# A nanobody against an actinomycete ArsR family regulator

## The starting interface

The starting design was a 115-residue nanobody that sat on a mostly helical patch of an ArsR family transcriptional regulator from Actinomycetes. All structures and outcomes here were computed, and none was measured in a laboratory.

Target sequence: MELAVEVFGMLADATRVRIVLALRDAGELSVNHLADILDKQPAAVSQHLAKLRLARIVATRQEGQRVFYRLGNEHASRLVTDAIFQAEHSLGGTPRHHHAEAAGAEDSA

Starting nanobody: QLQLVESGGGLVQAGGSMRLSCAASRNVTSYIVGWHRQAPGKQRELVAKIYFVIPNYADSVKGRFTISRDNTKNTVYLQMNSLKVEDTAVYYCAARDAPSSWSYWGQGTQVTVSS

Co-folded model of the target and the binder:
């Protein structure tokens, strides 16, 4: 129970949610890549990554002097995705599904 | 080479809405794609950018503009709501690999907001 609360606590931050999504989609990124993507200073991003690492949400790989970050597993990204989906439904809108809109649109009679 | 073509610009009244499209000639999923604008006599400024699903906005447009993408169509969109006369500019689509400079530019589309 306490471990789950720790995970939710780490994910209750807009910057950390964005880090999780960036790593999900890119695979792995350095601090400088994340800083560029997020429009944040590298030092600020590094502090968020340290928190995510301590919570075991991200893992590191060293290549020479550089450190690359990746998600430790799929669970944090699933939680973030579900939270986004829940928020979109709570606003009373249908989430945009690019495939459904493209595949089902026939305007001619 | 990557080519970018903007569309959707035109004349709109203040308070109105407009959606710009940026069609890419090939897959841009791993690129940072951004919208820049240049008003007469001013320097070009970044308005919004997107990397995968991660958007960023200039403070002047936060809450009014939304950047999005459809990778199946190689297209990036800028939805502009609550338009102001100050939003009048030529809007350019651009793309880059992180951490490089903006390397690919469209020709631009004019957006004119009348009072």
């Amino acid at each position: 129970m306490e471990l789950a609360v720790e995970v939710f606590g780490m994910l209750a931050d807009a910057t950390r949610v964005r880090i999780v999504l960036a790593l999900r989609d890119a695979g792995e990124l350095s601090v400088n890549h994340l800083a560029d993507i997020l429009d944040k200073q590298p030092a600020a991003v590094s502090q968020h990554l340290a928190k995510l690492r301590l919570a075991r949400i991200v893992a590191t790989r060293q290549e020479g002097q550089r450190v690359f970050y990746r998600l430790g597993n799929e669970h944090a990204s699933r939680l973030v995705t579900d939270a986004i989906f829940q928020a979109e439904h709570s606003l009373g809108g249908t989430p945009r599904h690019h495939h459904a809109e493209a595949a089902g649109a026939e305007d001619s009679a | 080479q990557l080519q970018l073509v903007e569309s959707g610009g035109g004349l709109v009244q203040a308070g109105g809405s407009m959606r710009l499209s940026c069609a890419a000639s090939r897959n841009v999923t791993s690129y940072i794609v951004g919208w820049h604008r240049q008003a007469p006599g001013k320097q070009r400024e970044l308005v919004a950018k997107i990397y995968f699903v991660i958007p960023n906005y200039a403070d002047s447009v936060k809450g009014r503009f939304t950047i999005s993408r459809d990778n199946t169509k190689n297209t990036v969109y800028l939805q502009m709501n609550s338009l102001k006369v100050e939003d009048t500019a030529v809007y350019y689509c651009a793309a880059r690999d992180a951490p490089s400079s903006w390397s690919y530019w469209g020709q631009g589309t004019q957006v004119t907001v009348s009072s």

Numbering runs sequentially along each chain and follows no antibody scheme. All mutations were in the nanobody.

CDR2 supplied most of the interface. Its Tyr51, Phe52, Val53 and Ile54 covered a surface formed by target Arg18, Leu21, Ala22, Asp25, Ala26 and Ile37. Nearby, Lys49 paired with target Asp36 and Asp39, while Asn56 and the Pro55 backbone hydrogen-bonded to target Arg18. From CDR3, Arg96 formed a salt bridge with target Asp36, and Pro99 rested on target His33.

Each design was made from, and compared with, the best one so far, called the reference.

## Around target Asp36 and Ile37

Lys49Ser ranked far worse than the starting design. The lysine had made salt bridges with target Asp36 and Asp39 and a hydrogen bond to the Asp36 backbone. The mutant could not be placed reliably on the target, plausibly because a short, neutral serine cannot replace a long, positive side chain at this acidic patch.

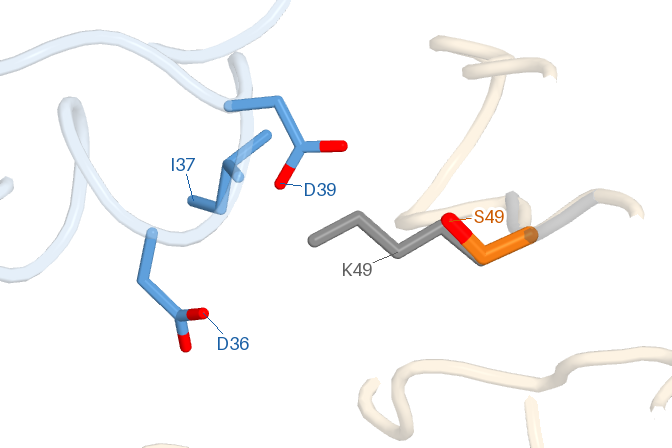
Lys49Ser is overlaid on the reference pose near target Asp36, Ile37 and Asp39, with the old side chain in gray, the new one in orange and target residues in blue. Throughout, dashed lines are the polar contacts of just the one model drawn; only those that persist from model to model count as bonds in the text.

Ala98Leu ranked better and became the reference. Alanine had only grazed target His33 and Asp36, whereas leucine lay against both and reached Ile37. The nanobody shifted, and its Lys49 and Asn56 lost their contacts with target Asp39, but the extra surface buried by the larger nonpolar side chain apparently outweighed that cost.

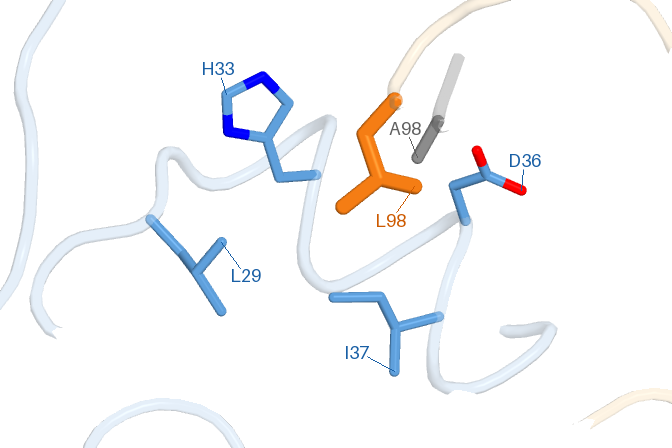
Ala98Leu is shown with target Leu29, His33, Asp36 and Ile37.

Tyr51Phe + Leu98Pro was predicted to be very harmful. Tyr51 had lain against target Ala26 and Ile37, and Leu98 against His33, Asp36 and Ile37, but the mutant gave no dependable pose. Phenylalanine removes a hydroxyl, while proline shortens the side chain and constrains the loop, so either could have been responsible.

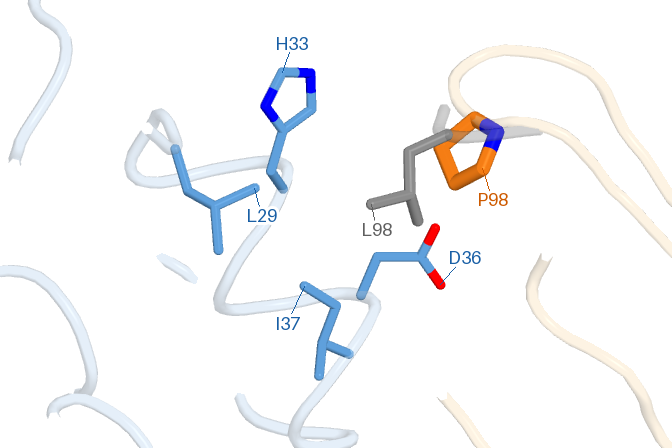
Leu98Pro is overlaid on the reference pose beside target Leu29, His33, Asp36 and Ile37.

## The CDR2 tip and its neighbors

Phe52Tyr + Pro55Thr was predicted to be helpful, and both mutations were carried forward. Tyrosine kept the ring contact with target Asp25 and Ala26, and threonine kept the backbone hydrogen bond to Arg18. Elsewhere, nanobody Lys49 and Asn56 regained target Asp39, while Ile54 lost target Leu21. Replacing proline may have let the loop settle differently, but neither mutation was tested alone.

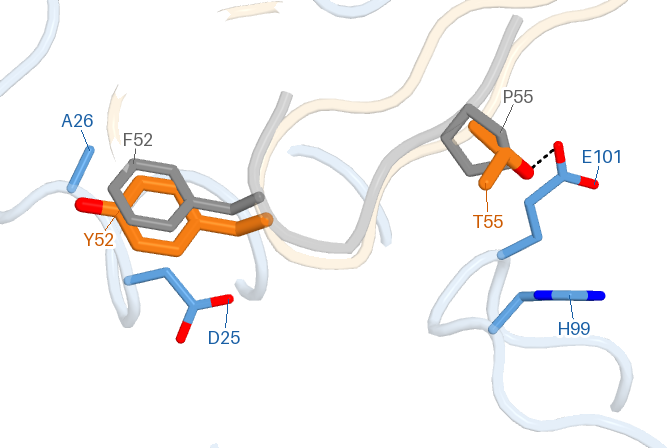
Phe52Tyr + Pro55Thr is shown with target Asp25, Ala26, His99 and Glu101.

Against this new reference, Ile54Pro + Leu98Phe ranked far worse. Ile54 had nestled among target Arg18, Ala22 and Ile37, and Leu98 had also touched Ile37. No trustworthy pose emerged. Proline may have distorted CDR2, or the rigid phenyl ring may have fitted poorly in the leucine's place.

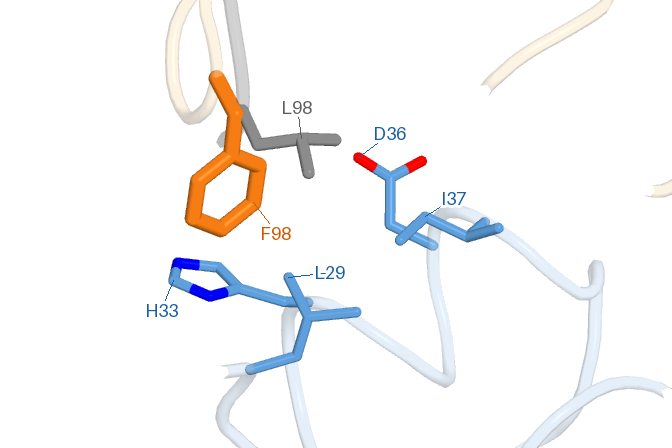
Leu98Phe is overlaid on the reference pose near target Leu29, His33, Asp36 and Ile37.

The design with Tyr51Arg + Val53Trp also ranked far worse. The original residues had met nonpolar partners, Tyr51 at target Ala26 and Ile37 and Val53 at target Leu21. Putting a charge on one spot and a bulky ring on the other could have spoiled that fit, although the mutant's placement was too uncertain to show how.

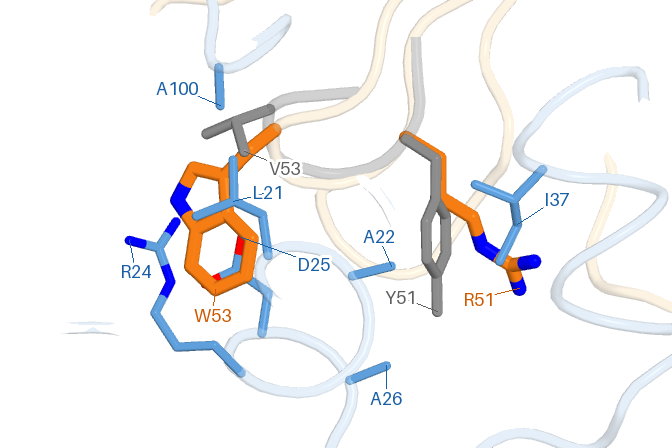
Tyr51Arg + Val53Trp is overlaid on the reference pose, with target residues including Leu21, Ala22, Ala26 and Ile37.

## Polar contacts with target Asp36 and Arg18

Arg96Ser was predicted to be harmful. The salt bridge to target Asp36 gave way to a glancing contact, and the pose moved. Nanobody Ile32 now met target Asp36 and Ile37, and Pro99 met target Asn32, but Leu98 came away from Ile37. The new packing apparently did not make up for these losses.

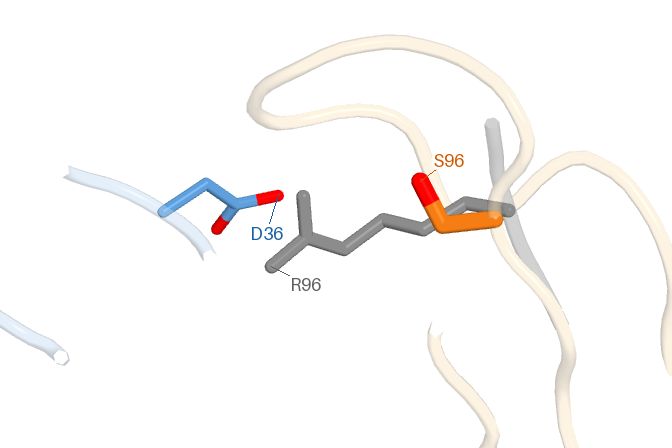
Arg96Ser is shown beside target Asp36, with the reference nanobody overlaid on the new pose.

With Asn56Phe, the design ranked far worse. Asparagine had hydrogen-bonded to target Arg18 and the Ile37 backbone while touching Asp39. Phenylalanine kept only the Asp39 contact, and in the shifted pose nanobody Lys49 lost its salt bridge to that residue. The site seemed to suit a small amide, which can both donate and accept hydrogen bonds as a phenyl ring cannot.

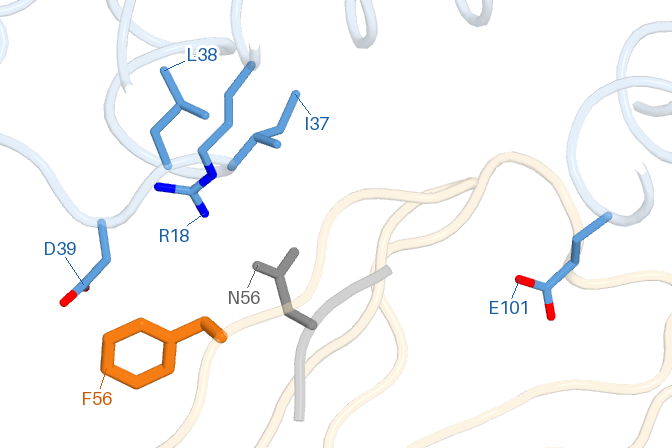
Asn56Phe is shown with target Arg18, Ile37, Leu38, Asp39 and Glu101.

## Packing against target His33 and Ile37

Leu98Asp + Pro99Arg was predicted to be strongly harmful. In an altered pose, Asp98 touched and hydrogen-bonded to target His33 but lacked the leucine's contact with Ile37. Arg99 found no stable partner, whereas proline had rested on His33. The added hydrogen bond was probably a poor trade for the nonpolar packing.

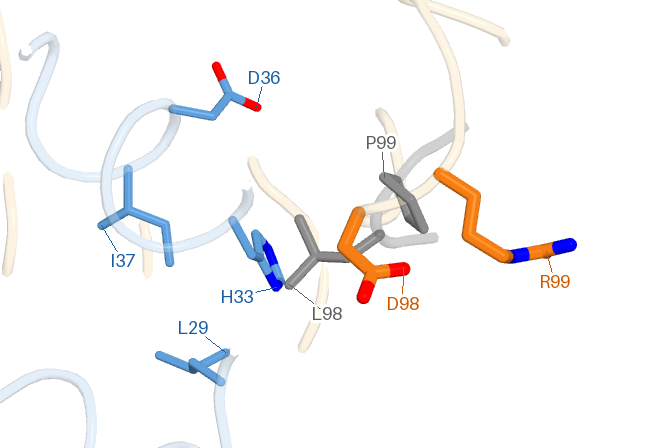
Leu98Asp + Pro99Arg is shown with target Leu29, His33, Asp36 and Ile37.

Tyr51Val + Leu98Lys ranked far worse too. Both original side chains had touched target Ile37, and the tyrosine had also covered Ala26. Shrinking one and charging the other may have left this nonpolar surface poorly covered, but there was no reliable pose to confirm it.

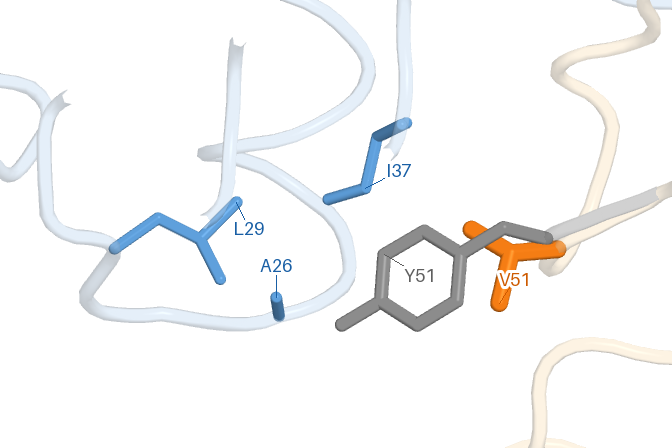
Tyr51Val is overlaid on the reference pose near target Ala26, Leu29 and Ile37.

## The rim and beyond

Thr55Arg was predicted to be harmless, ranking about level with the reference, so threonine stayed. The hydrogen bond to target Arg18 persisted, as expected for one made by the backbone. Arginine added packing against target Glu106 and a backbone-to-backbone hydrogen bond with Asp107, but these contacts near the end of the target chain brought no evident gain.

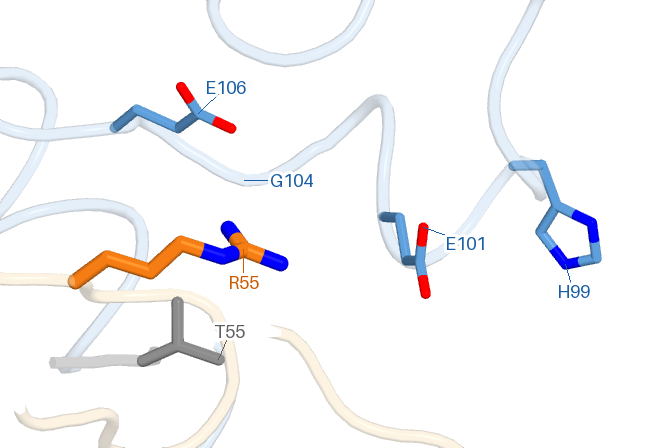
Thr55Arg is shown with target His99, Glu101, Gly104 and Glu106.

Val28Ser + Ser101Leu ranked worse. Neither position, in CDR1 and CDR3 respectively, had a lasting contact with the target before or after mutation, so the contacts did not explain the result.

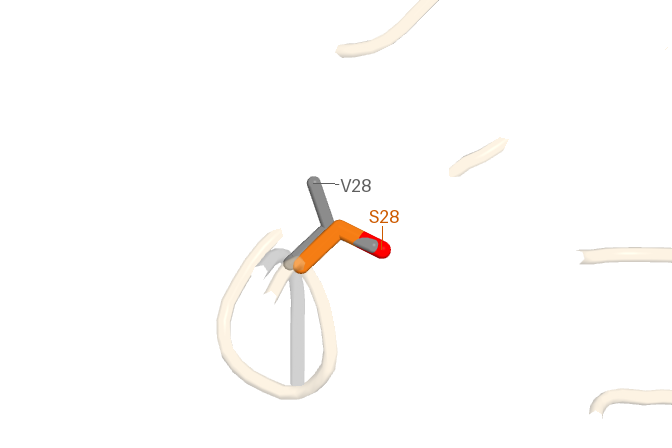
Val28Ser is shown with the reference nanobody overlaid on the new pose and no target residue close enough to draw.

## Across the CDR2 and CDR3 footprint

Tyr52Gly + Ile54Val was predicted to be harmful. Glycine only brushed target Asp25, where tyrosine had covered Asp25 and Ala26. Val54 kept the isoleucine's partners and added target Leu21, and as the pose shifted, the nanobody's Val53 backbone gained a hydrogen bond to Asp25. Loss of the ring was a plausible cause, though the two mutations were not separated.

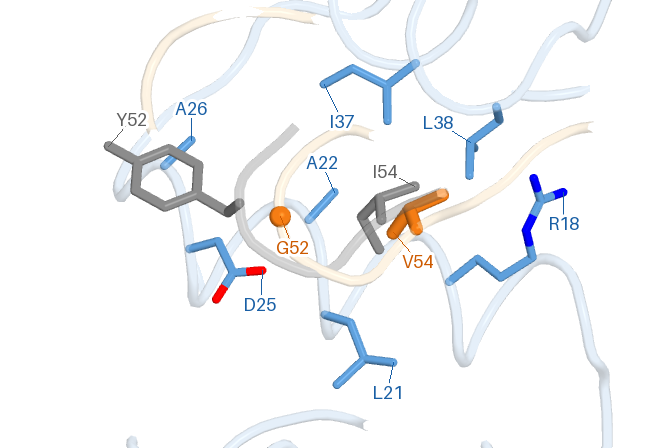
Tyr52Gly + Ile54Val is shown with target residues including Arg18, Leu21, Asp25, Ala26 and Ile37.

The Leu98Arg + Pro99Val design ranked worse. Arg98 lost the packing on target Ile37 and merely skimmed His33 and Asp36, while Val99 did not keep the proline's contact with His33. Placing another positive charge near Asp36 was not enough to create a salt bridge.

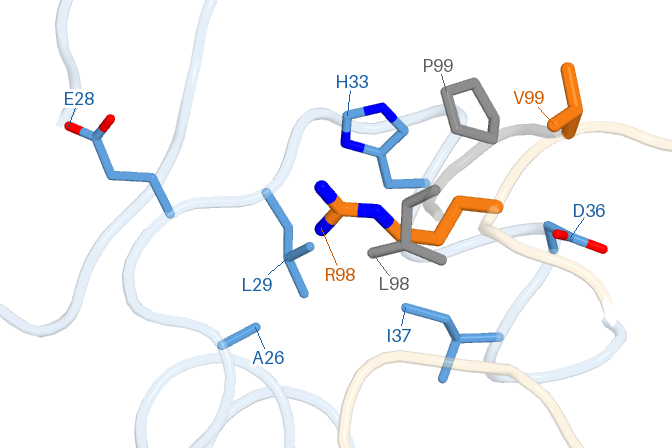
Leu98Arg + Pro99Val is shown with target residues including Leu29, His33, Asp36 and Ile37.

Lys49Gly was predicted to be very harmful. It removed the side chain that had engaged target Asp36 and Asp39 and, like serine earlier, left no convincing pose. Both single mutations suggested that the lysine's reach and charge helped anchor CDR2.

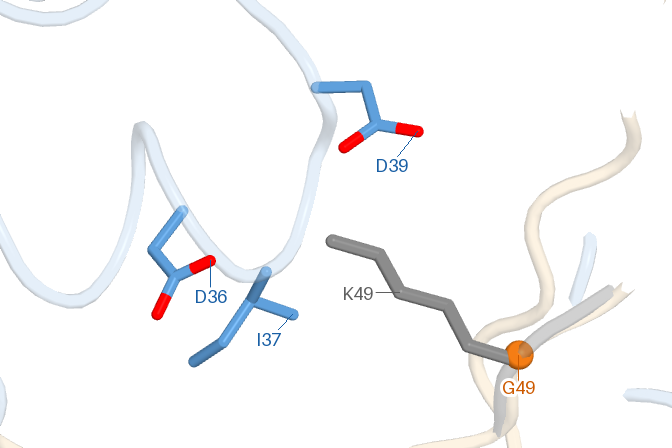
Lys49Gly is overlaid on the reference pose near target Asp36, Ile37 and Asp39.

Pro99Asn ranked better and was kept. Proline had simply leaned on target His33. Asparagine packed against target Asn32, His33 and Asp36, hydrogen-bonded to the backbones of the first two, and bonded through its own backbone to Asp36. The gain probably came from supplying a side-chain amide and a backbone NH, both absent in proline, without giving up the packing.

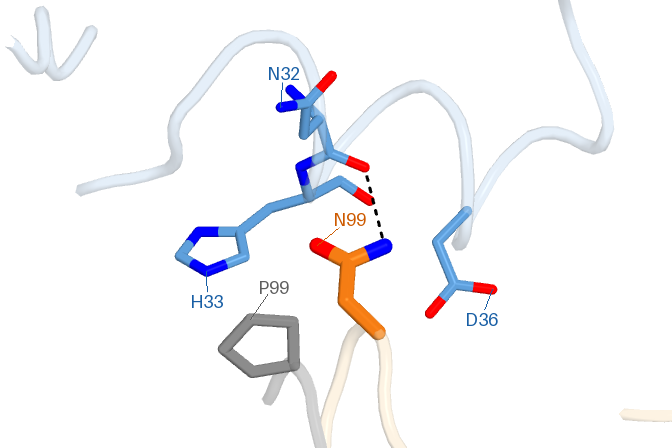
Pro99Asn is shown with target Asn32, His33 and Asp36.

## The whole interface

The best design carried Phe52Tyr + Pro55Thr + Ala98Leu + Pro99Asn. It ranked far better than the start, and its interface was predicted with confidence.

Final nanobody: QLQLVESGGGLVQAGGSMRLSCAASRNVTSYIVGWHRQAPGKQRELVAKIYYVITNYADSVKGRFTISRDNTKNTVYLQMNSLKVEDTAVYYCAARDLNSSWSYWGQGTQVTVSS

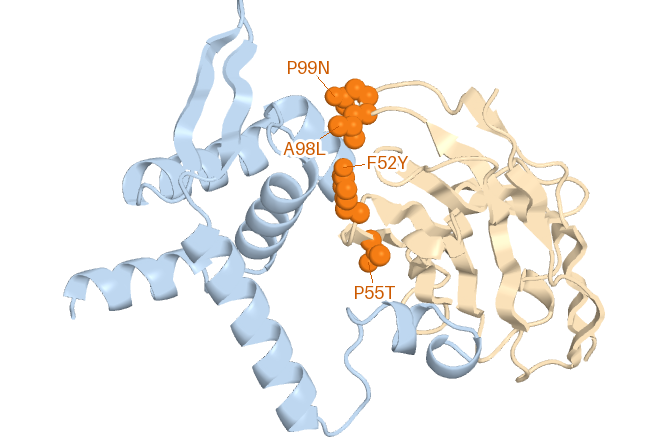
The final complex is shown with the target in pale blue, the nanobody in pale orange and the side chains that differ from the start as orange spheres.

On this target, the predictions favored long, positive side chains at nanobody positions 49 and 96, facing the acidic patch of target Asp36 and Asp39. They also favored asparagines at 56 and 99, where small amides could hydrogen-bond to the target backbone, and a leucine at 98 to cover target Ile37. Single mutations supported each of these choices.

Paired mutations pointed less directly to aromatic rings at 51 and 52 and compact aliphatic side chains at 53 and 54. Position 55 bonded through its backbone and accepted threonine or arginine about equally.

The changes to avoid, by these predictions, were trimming away either positive charge and replacing the Asn56 amide with a nonpolar ring. Designs with a charge at 51 or 98, proline at 54 or 98, or a bulky ring at 53 or 98 were also disfavored, although each of those mutations came with a second one.